# Designing a minibinder against a Listeria FeS cluster biogenesis domain

The surface covered here combines greasy and aromatic side chains on target helices with neighboring strands and loops that offer backbone hydrogen-bonding groups. It belongs to an FeS cluster biogenesis domain-containing protein from Listeria, and the binder is a 94-residue minibinder. All structures and rankings below are computed, not measured.

Target sequence: MYIRFTESAKNRLQALRSNLAGQLHLYYDTEGCSCENSGIFTLRLVEAKTAEDNEIDSNIGPVLIKRWTEIFLEEALIIDYDDTAKTMILKSDGQYYNRNLLLVTDKDEVISCPIS

Starting binder sequence: GIEIVIIVLELRRKDEEESEEEIEEEILKKLKEVFKEIKEALKEAKGDIELIIIVKDANGEEISEFEVKVGNLRDIIFALAELEKAIFEFIKNQ

Backbone model:
């Protein structure tokens, strides 16, 4: 499994997380965020890998994922940024997984949720 | 209308030398196959589907039955999350 962050997604992610510590985790979120268009998956900043996690290779380093949630994802993934909507996107060549991919802290504080 | 989709998932006997992690990996492979099957059925349906998943042990005995209405990818993922928990709770209590 591989994630390609587009250049715009890399720039947006860098701007959002700035000095925040942690490792990216592609997290399946069952509770959702209060923002509209919240998807199933989010990006979460976590302190460390756990026994339930695997690593996904990416062009910006490893991204964590809970092993069981891999069953929902294709082998080749893209994280892109829609500058018009101001949202990150998780997709593949054939489908969109989340058109409003949020970045959250380990305390579930949303960093990338648009004000609307 | 609602289309009814029935999926039968058969668990095998655990070998005495197998770890819980090896059994978990096999179950996750089966769940991935179930996920693909449900996605294809939903794509071909013109609306929601009524999903029935029956879990059987190595002797063919039913250990769980899961019924849910699914209309999108998120519903499928929720259904499989609950199924995964039920299967692993059953295995833990054997």
């Amino acid at each position: 499994m591989y994630i390609r962050f587009t250049e715009s997604a890399k720039n947006r992610l860098q701007a959002l997380r700035s000095n925040l510590a942690g490792q990216l985790h592609l997290y399946y979120d069952t509770e959702g965020c209060s923002c509209e268009n919240s998807g199933i998956f989010t990006l979460r900043l976590v302190e460390a890998k756990t026994a339930e996690d695997n690593e996904i290779d990416s062009n910006i380093g490893p991204v964590l994922i809970k092993r069981w949630t891999e069953i929902f994802l294709e082998e080749a993934l893209i994280i892109d940024y829609d500058d018009t909507a101001k949202t990150m996107i998780l997709k593949s060549d054939g489908q969109y997984y989340n058109r409003n991919l949020l970045l959250v802290t380990d305390k579930d504080e949303v960093i990338s949720c648009p004000i609307s | 209308g609602i289309e009814i989709v029935i999926i039968v998932l058969e668990l095998r006997r655990k070998d005495e030398e197998e770890s819980e992690e090896e059994i978990e990996e096999e179950i996750l492979k089966k769940l991935k196959e179930v996920f693909k099957e449900i996605k294809e059925a939903l794509k071909e349906a013109k609306g929601d589907i009524e999903l029935i998943i029956i879990v059987k042990d190595a002797n063919g005995e039913e250990i769980s039955e899961f019924e849910v209405k699914v209309g999108n990818l998120r519903d499928i993922i929720f259904a499989l999350a609950e199924l995964e928990k039920a299967i692993f709770e059953f295995i833990k209590n054997q």

On the target, Trp68, Ile71 and Phe72 lie in helices, while Tyr28, Ile40, Phe41, Gln95 and Tyr97 lie in strands. Thr30 and Ser38 sit in loops. The binder residues discussed come mostly from its helices 1 and 2. The starting sequence gives no reliable predicted placement on the target, so its contacts cannot be described.

## 1. Positions 77 and 78

This mutant has methionine in place of Ile77 and arginine in place of Phe78, neighbors on binder helix 2. It ranks far better than the starting sequence and becomes the parent sequence. A dependable placement now appears. Met77 lies against the target's Tyr28, Phe41 and Phe72, and its backbone hydrogen-bonds to Tyr28. Arg78 also makes a backbone hydrogen bond to Tyr28, while its side chain bonds to the backbone of Ser38. A likely reason is that a greasy side chain meets the aromatic patch while a polar one serves the loop, though the two mutations are not separated.

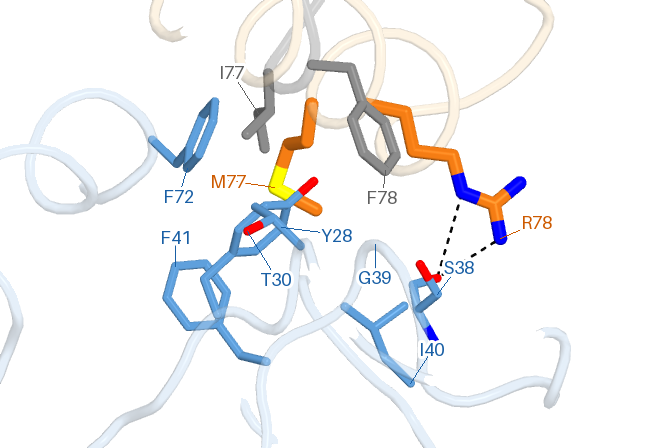
Methionine in place of Ile77 and arginine in place of Phe78, with old side chains gray, new ones orange, and target residues including Tyr28, Ser38, Phe41 and Phe72 blue. Only one of the repeated predictions is pictured each time, with dashes for its possible hydrogen bonds; a bond that most other predictions lack is treated as absent in the text.

## 2. Positions 74 and 77

The next mutant carries threonine in place of Arg74 and tyrosine in place of Met77, both on helix 2. It is predicted to destabilize the complex severely, and the parent sequence stays. In the parent, Arg74 hydrogen-bonds through its side chain to the backbone of the target's Glu36 and Ser38 and lies along Ile40; Met77 fills the site by Tyr28, Phe41 and Phe72. With both changed, no trustworthy placement remains. Tyrosine's bulkier, more rigid ring may not fit where methionine does, but the loss of arginine could contribute too.

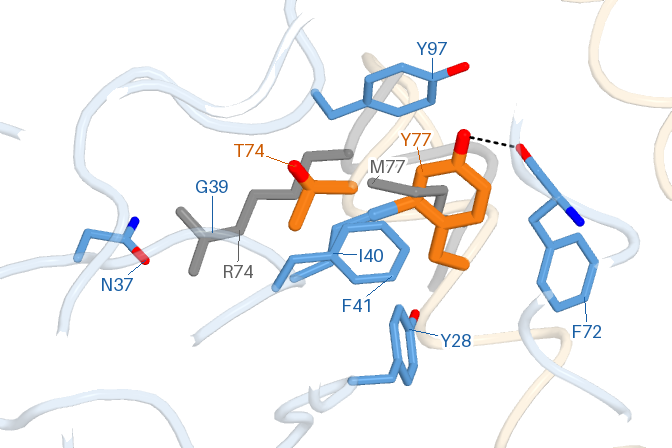
Tyrosine in place of Met77 and threonine in place of Arg74, shown with target residues including Tyr28, Ile40, Phe41 and Phe72.

## 3. Positions 35 and 80

Here tyrosine stands in place of Phe35 on helix 1, and valine in place of Leu80 on helix 2. The mutant ranks better and becomes the new parent sequence. Phe35 touches the target's Phe72; Tyr35 touches both Ile71 and Phe72 and adds a side-chain hydrogen bond to the backbone of Phe72. Position 80 rests on Phe72 before and after. Arg74 loses its contact with Ile40. Tyrosine plausibly helps by keeping an aromatic ring while adding a polar group, but valine's share is unknown.

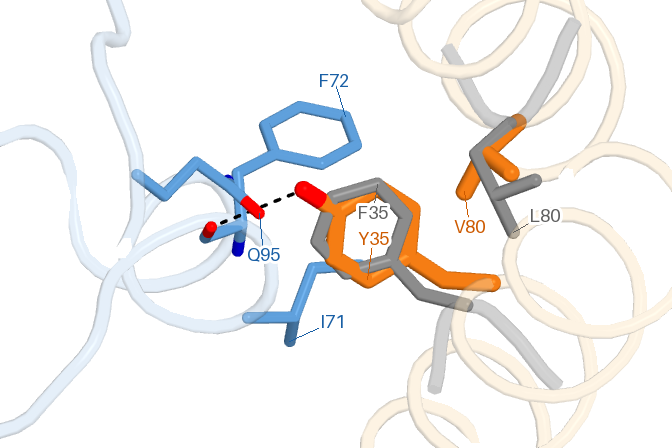
Tyrosine in place of Phe35 and valine in place of Leu80, near the target's Ile71, Phe72 and Gln95.

## 4. Positions 73 and 77

Asparagine in place of Leu73 and glutamine in place of Met77 alter two helix 2 residues. Together they bring a large predicted loss in binding, so the parent sequence is kept. Leu73 normally sits against the target's Gln95 and Tyr97, whereas Asn73 only grazes Gln95. Gln77 still touches Tyr28 and Phe72 but gives up Phe41 and the backbone bond to Tyr28. Tyr35 also loses its hydrogen bond to Phe72. The likeliest explanation is that polar side chains are poor substitutes for greasy ones here; which mutation costs more is unclear.

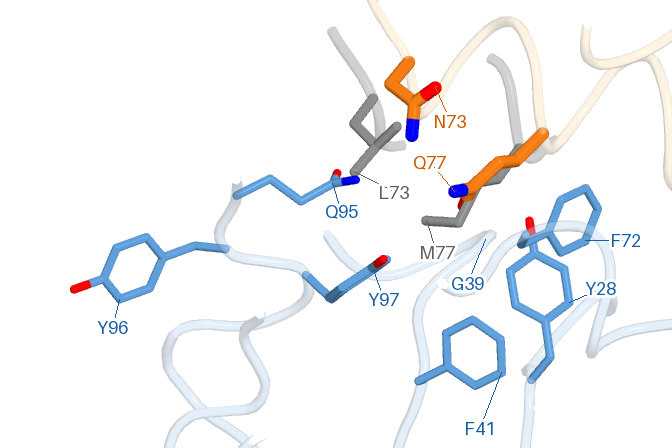
Glutamine in place of Met77 and asparagine in place of Leu73, with target residues including Tyr28, Phe41, Phe72, Gln95 and Tyr97.

## 5. Positions 73 and 83

This mutant has isoleucine in place of Leu73 and alanine in place of Leu83, again on helix 2. It ranks worse, and the parent sequence is unchanged. Leu73's contacts with the target's Gln95 and Tyr97 shrink to a light touch on Gln95. Position 83 has no lasting target contact in either version. Elsewhere, Arg74 regains Ile40, but Tyr35 loses Ile71 and Met77 loses its backbone bond to Tyr28. Isoleucine is as greasy as leucine but branches differently, so shape may matter at 73; an effect of alanine within the binder cannot be excluded.

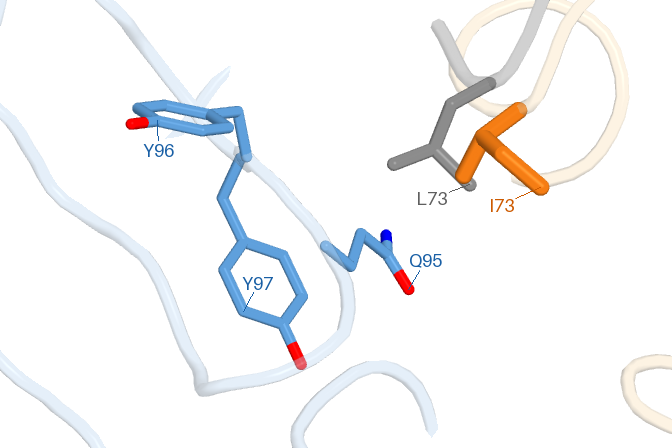
Isoleucine in place of Leu73, beside the target's Gln95, Tyr96 and Tyr97.

## 6. Positions 84 and 85

Tyrosine in place of Glu84 and phenylalanine in place of Lys85 put two aromatic residues side by side on helix 2. The pair is predicted to strengthen binding, and this mutant becomes the parent sequence. Position 84 meets the target's Trp68 both before and after. Lys85 has no steady partner, whereas Phe85 reaches Thr30 and Trp68. More aromatic surface around Trp68 is a reasonable explanation, with the credit shared between the two mutations.

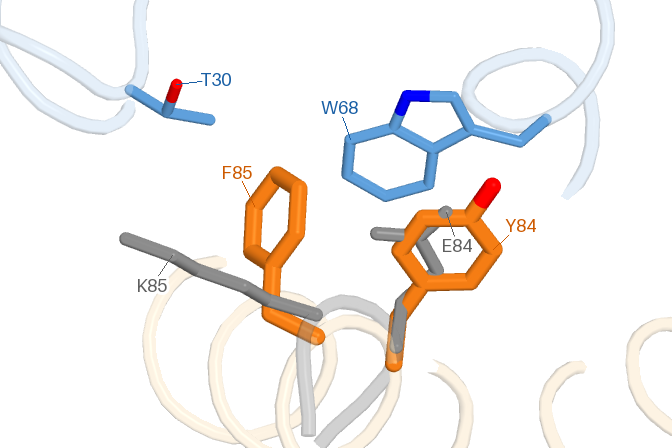
Tyrosine in place of Glu84 and phenylalanine in place of Lys85, with the target's Thr30 and Trp68.

## 7. Positions 84 and 86

With histidine in place of Tyr84 and isoleucine in place of Ala86, both on helix 2, the mutant ranks about level with the parent sequence, which is retained. His84 keeps the contact with the target's Trp68, perhaps because it too has an aromatic ring. Position 86 stays without a steady contact. Phe85, though unmutated, loses Thr30 and Trp68, and the contacts do not explain why this costs so little.

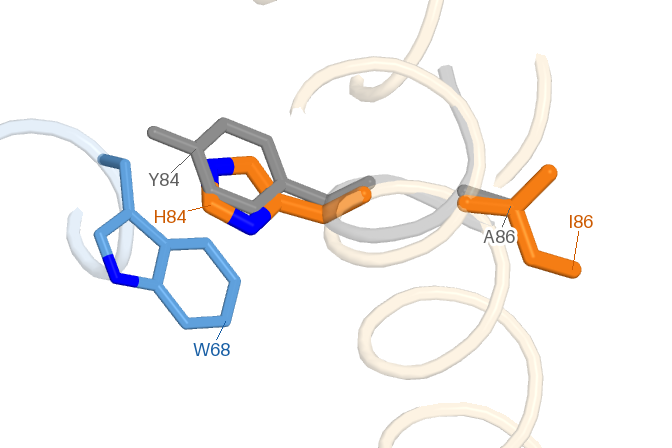
Histidine in place of Tyr84 and isoleucine in place of Ala86, near the target's Trp68.

## 8. Positions 21 and 32

On helix 1, leucine goes in place of Glu21 and arginine in place of Lys32. The predicted effect is neutral, and the parent sequence stays. Glu21 has no steady target contact; Leu21 just brushes Arg67. Lys32 lies against the target's Ile71, and Arg32 does the same while its side chain hydrogen-bonds to the backbone of Glu70 and Leu73. Both side chains are positively charged, which may explain why the exchange is tolerated, but the added bonds bring no visible benefit.

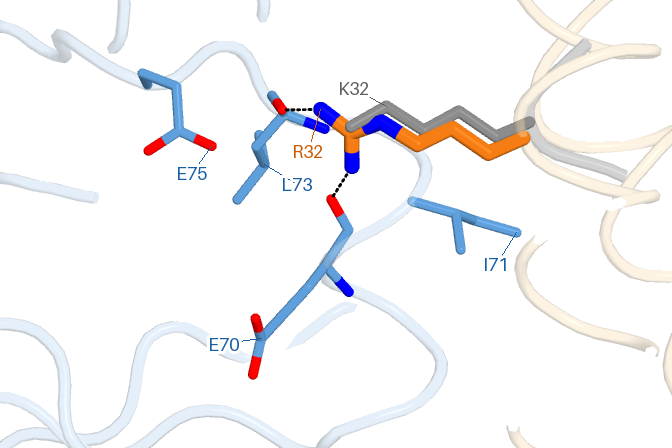
Arginine in place of Lys32, with the target's Glu70, Ile71, Leu73 and Glu75.

## 9. Positions 25 and 32

This mutant pairs leucine in place of Glu25 with arginine in place of Lys32, both on helix 1. It is computed to be neither favorable nor unfavorable, and the parent sequence is kept. Position 25 lacks a steady contact either way. Arg32 retains Ile71 on the target and adds side-chain bonds to the backbone of Ile71 and Leu73. Again the extra hydrogen bonds do not translate into a better rank.

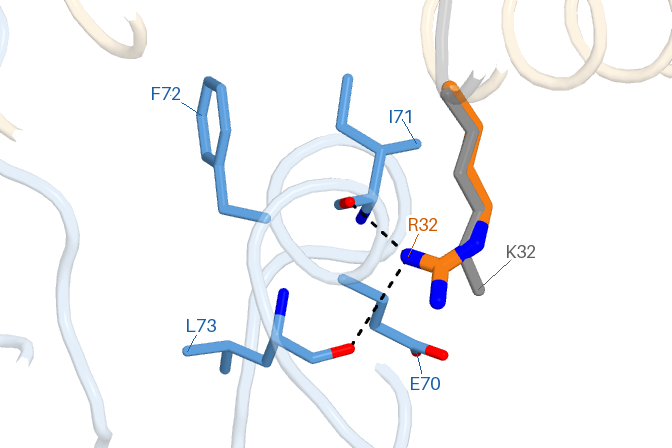
Arginine in place of Lys32, with the target's Glu70, Ile71, Phe72 and Leu73.

## 10. Positions 32 and 74

Arginine in place of Lys32 on helix 1 is joined by glutamine in place of Arg74 on helix 2. The mutant ranks about the same as the parent sequence, which remains in use. Arg32 keeps the target's Ile71 and gains side-chain bonds to the backbone of Glu70, Ile71 and Leu73. Gln74 preserves Arg74's bonds to the backbone of Glu36 and Ser38 and also touches Ile40. A neutral polar side chain can apparently do arginine's job at 74.

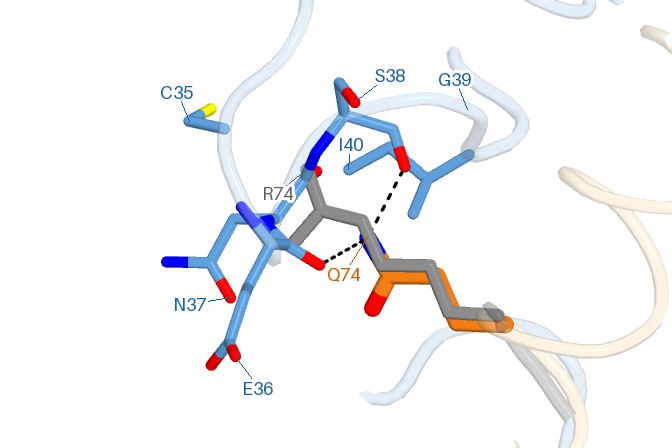
Glutamine in place of Arg74, with target residues including Glu36, Ser38 and Ile40.

## 11. Positions 32 and 78

Isoleucine in place of Lys32 and aspartate in place of Arg78 change one residue on each binder helix. The combination is predicted to weaken binding, and the parent sequence stays. Ile32 still rests on the target's Ile71, and the binder's Leu31 joins it there. Arg78 loses its backbone bond to Tyr28 and its side-chain bond to the backbone of Ser38; Asp78 has only a hydrogen bond to Tyr28. The shorter, oppositely charged side chain is a plausible culprit, though losing the charge at 32 may also matter.

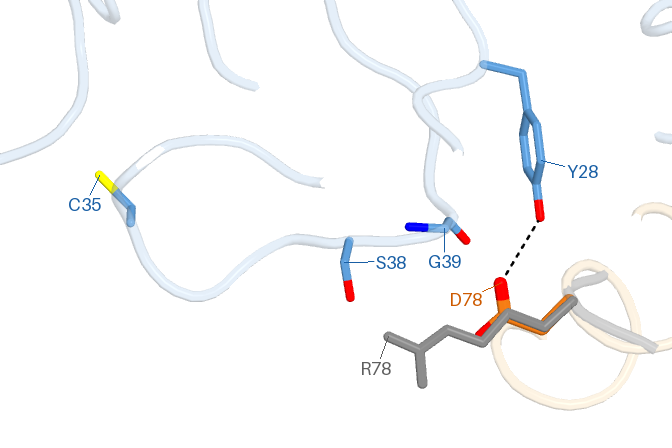
Aspartate in place of Arg78, with the target's Tyr28, Cys35, Ser38 and Gly39.

## 12. Positions 24 and 80

This mutant has aspartate in place of Glu24 on helix 1 and alanine in place of Val80 on helix 2. It ranks worse, leaving the parent sequence in place. Glu24 has only a marginal contact with the target's Trp68, and Asp24 has none. Ala80 still touches Phe72, while Met77 loses its backbone bond to Tyr28. Alanine offers less greasy surface than valine, a possible reason for the loss, but the two mutations are not separated.

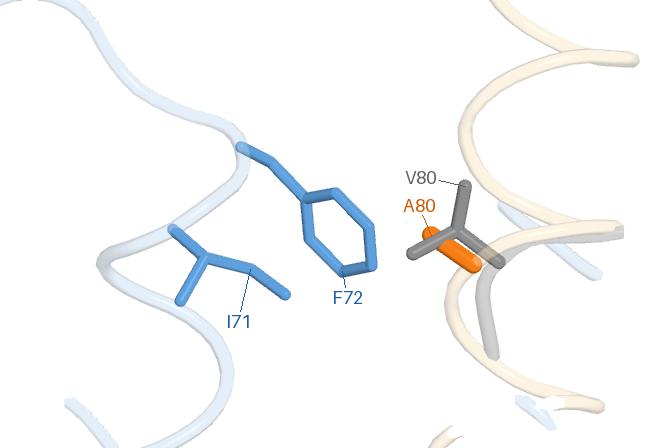
Alanine in place of Val80, beside the target's Ile71 and Phe72.

## 13. Positions 32 and 65

Arginine replaces both Lys32 on helix 1 and Glu65 on strand 3. The result is no clear predicted change, so the parent sequence is retained. Arg32 touches the target's Ile71 as lysine does, this time without added hydrogen bonds. Position 65 has no steady contact before or after, and the binder's Glu24 gains a salt bridge with Arg67. Position 65's distance from any steady partner fits the flat result.

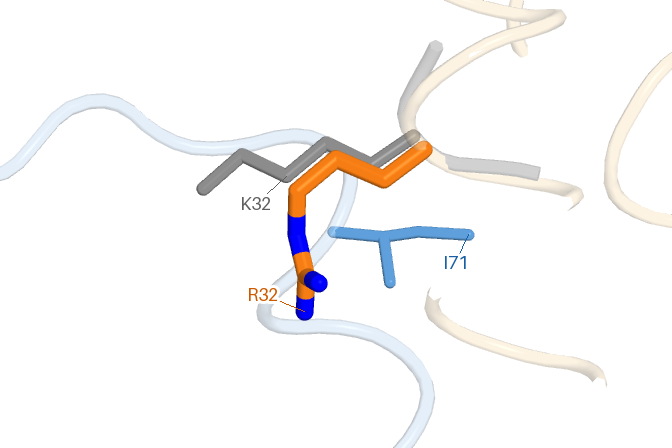
Arginine in place of Lys32, next to the target's Ile71.

## 14. Positions 35 and 74

Here isoleucine is in place of Tyr35 on helix 1 and leucine in place of Arg74 on helix 2. The mutant ranks on a par with the parent sequence, which stays. Ile35 keeps the target's Ile71 and Phe72 but lacks tyrosine's hydrogen bond to the backbone of Phe72. Leu74 exchanges the bonds to Glu36 and Ser38 for contact with Ile40, and Leu31 gains Ile71. Greasy contact may make up for the lost hydrogen bonds.

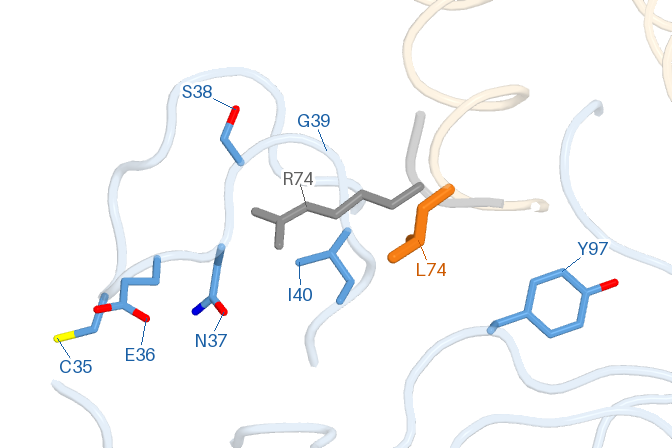
Leucine in place of Arg74, with target residues including Glu36, Ser38, Ile40 and Tyr97.

## 15. Positions 28 and 80

Valine in place of Leu28 on helix 1 comes with serine in place of Val80 on helix 2. This mutant ranks far worse, and the parent sequence is kept. Val28 still meets the target's Trp68 and Ile71 and adds Glu70. Ser80, however, makes only slight contact with Ile71 and Phe72. Tyr35 loses its hydrogen bond and Leu73 loses both Gln95 and Tyr97, despite new helix 1 contacts with Arg67 and Ile71. Serine's small polar side chain is a likely weakness beside Phe72, but valine may contribute.

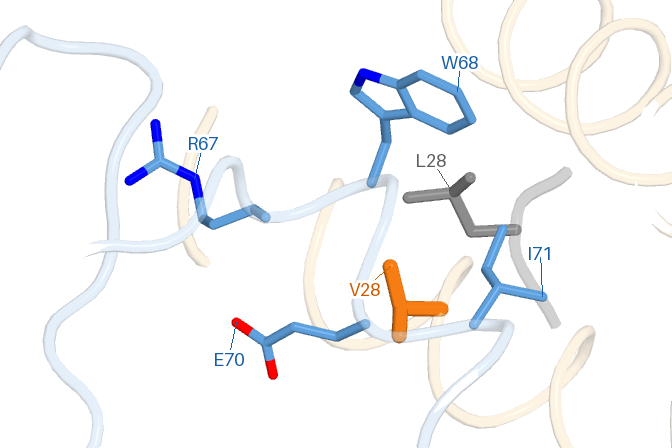
Valine in place of Leu28, with the target's Arg67, Trp68, Glu70 and Ile71.

## 16. Positions 74 and 81

Two helix 2 mutations, isoleucine in place of Arg74 and leucine in place of Ala81, are computed to be unfavorable together. The parent sequence stays. Ile74 trades the bonds to the backbone of the target's Glu36 and Ser38 for contact with Ile40. Ala81 touches Trp68; Leu81 reaches Tyr28, Thr30 and Trp68, but Phe85 loses Trp68. The larger leucine may crowd its neighbor, an inference that leaves isoleucine's part open.

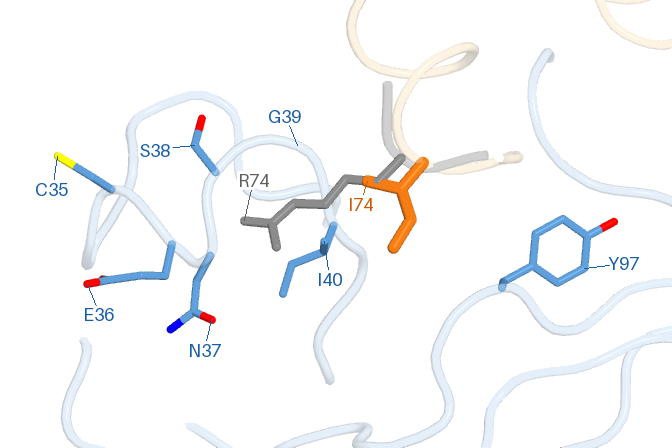
Isoleucine in place of Arg74, with target residues including Glu36, Ser38, Ile40 and Tyr97.

## 17. Positions 73 and 85

Isoleucine in place of Leu73 and leucine in place of Phe85 give a mutant that ranks far worse than the parent sequence, which is retained. Ile73 keeps the target's Gln95 but loses Tyr97. Leu85 has no steady contact, whereas Phe85 touches Thr30 and Trp68. Losing an aromatic ring near Trp68 probably hurts, alongside the poorer contact at 73; the shares cannot be divided.

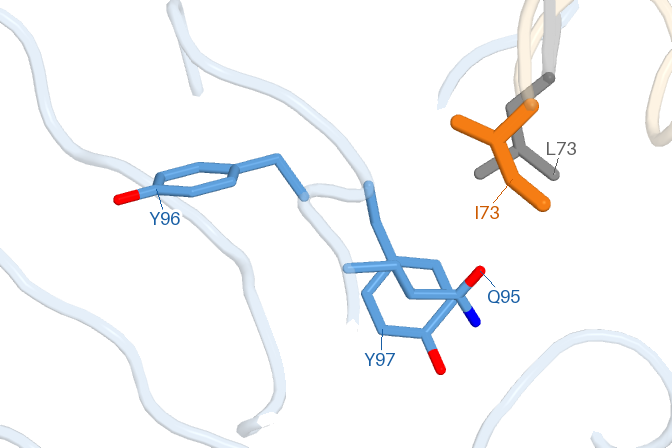
Isoleucine in place of Leu73, with the target's Gln95, Tyr96 and Tyr97.

## 18. Positions 24 and 28

On helix 1, aspartate stands in place of Glu24 and alanine in place of Leu28. A predicted loss follows, and the parent sequence remains. Glu24's faint contact with the target's Trp68 disappears. Leu28 sits against Trp68 and Ile71, but Ala28 only skims Ile71. The smaller side chain leaves less greasy surface to share, which probably accounts for at least part of the loss.

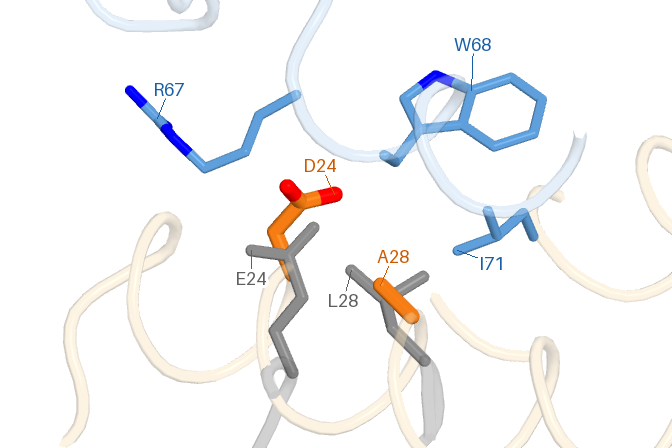
Alanine in place of Leu28 and aspartate in place of Glu24, with the target's Arg67, Trp68 and Ile71.

## 19. Positions 28 and 74

This mutant combines aspartate in place of Leu28 on helix 1 with alanine in place of Arg74 on helix 2. It ranks worse, and the parent sequence is unchanged. Asp28 keeps the target's Ile71 but loses Trp68. Ala74 gives up the bonds to Glu36 and Ser38 and barely meets Gly39 and Ile40. Lys32 loses Ile71, although Leu31 gains it and Glu24 forms a salt bridge with Arg67. A charged side chain is a poor match for the greasy site at 28, though alanine may add to the loss.

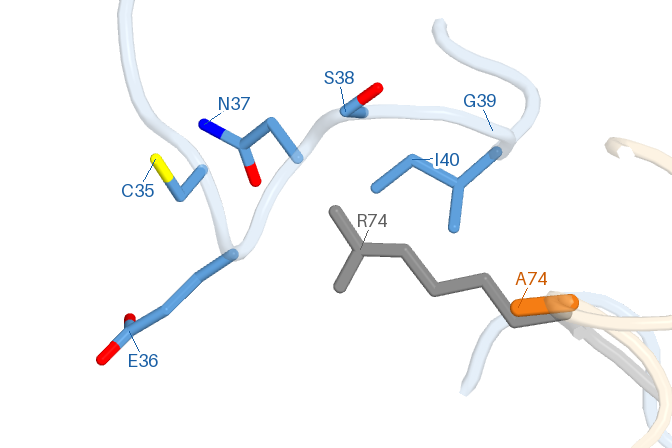
Alanine in place of Arg74, with target residues including Glu36, Ser38, Gly39 and Ile40.

## What this target wants from a binder

The best-ranked sequence is the mutant from section 6, carrying Met77, Arg78, Tyr35, Val80, Tyr84 and Phe85. It ranks far better than the starting sequence, with a confidently predicted interface.

Final binder sequence: GIEIVIIVLELRRKDEEESEEEIEEEILKKLKEVYKEIKEALKEAKGDIELIIIVKDANGEEISEFEVKVGNLRDIMRAVAELYFAIFEFIKNQ

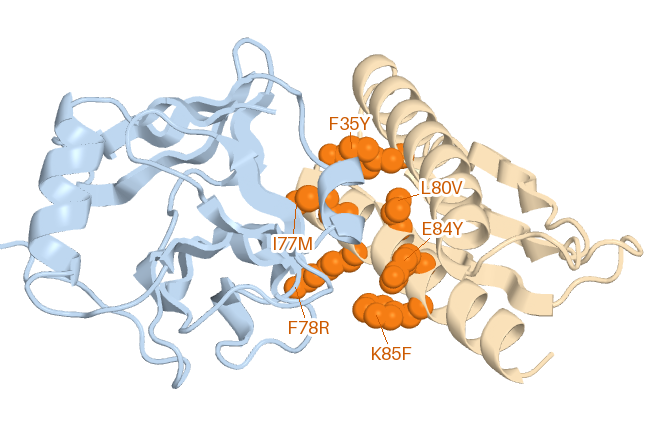
The whole final complex, with the target pale blue, the binder pale orange, and side chains that differ from the start as orange spheres.

The predictions favor a greasy core on helix 2. Methionine at 77 suits the target's Tyr28, Phe41 and Phe72; tyrosine and glutamine both appear in much poorer mutants. Leucine is favored at 73, by Gln95 and Tyr97, over asparagine or isoleucine. At 80, valine facing Phe72 looks safer than alanine or serine. On helix 1, leucine at 28 is the best choice seen beside Trp68 and Ile71, with valine, alanine and aspartate all found in losing pairs. Because every one of these mutations has a partner, the preferences are well supported as patterns but not proven one by one.

Around Trp68, aromatic residues are favored at 84 and 85. Histidine is tolerated at 84, while leucine at 85 accompanies a large loss. Small alanine at 81 seems preferable to leucine.

Polar roles are more flexible. Arginine at 78 serves Ser38 and is favored over aspartate. At 74, arginine, glutamine and leucine rank alike in their pairs, so hydrogen bonds to the loop are not strictly required there. Position 35 accepts tyrosine or isoleucine, and 32 accepts lysine or arginine. The predictions therefore advise against placing polar or shrunken side chains in the greasy core, and against counting on extra hydrogen bonds at the rim to improve rank.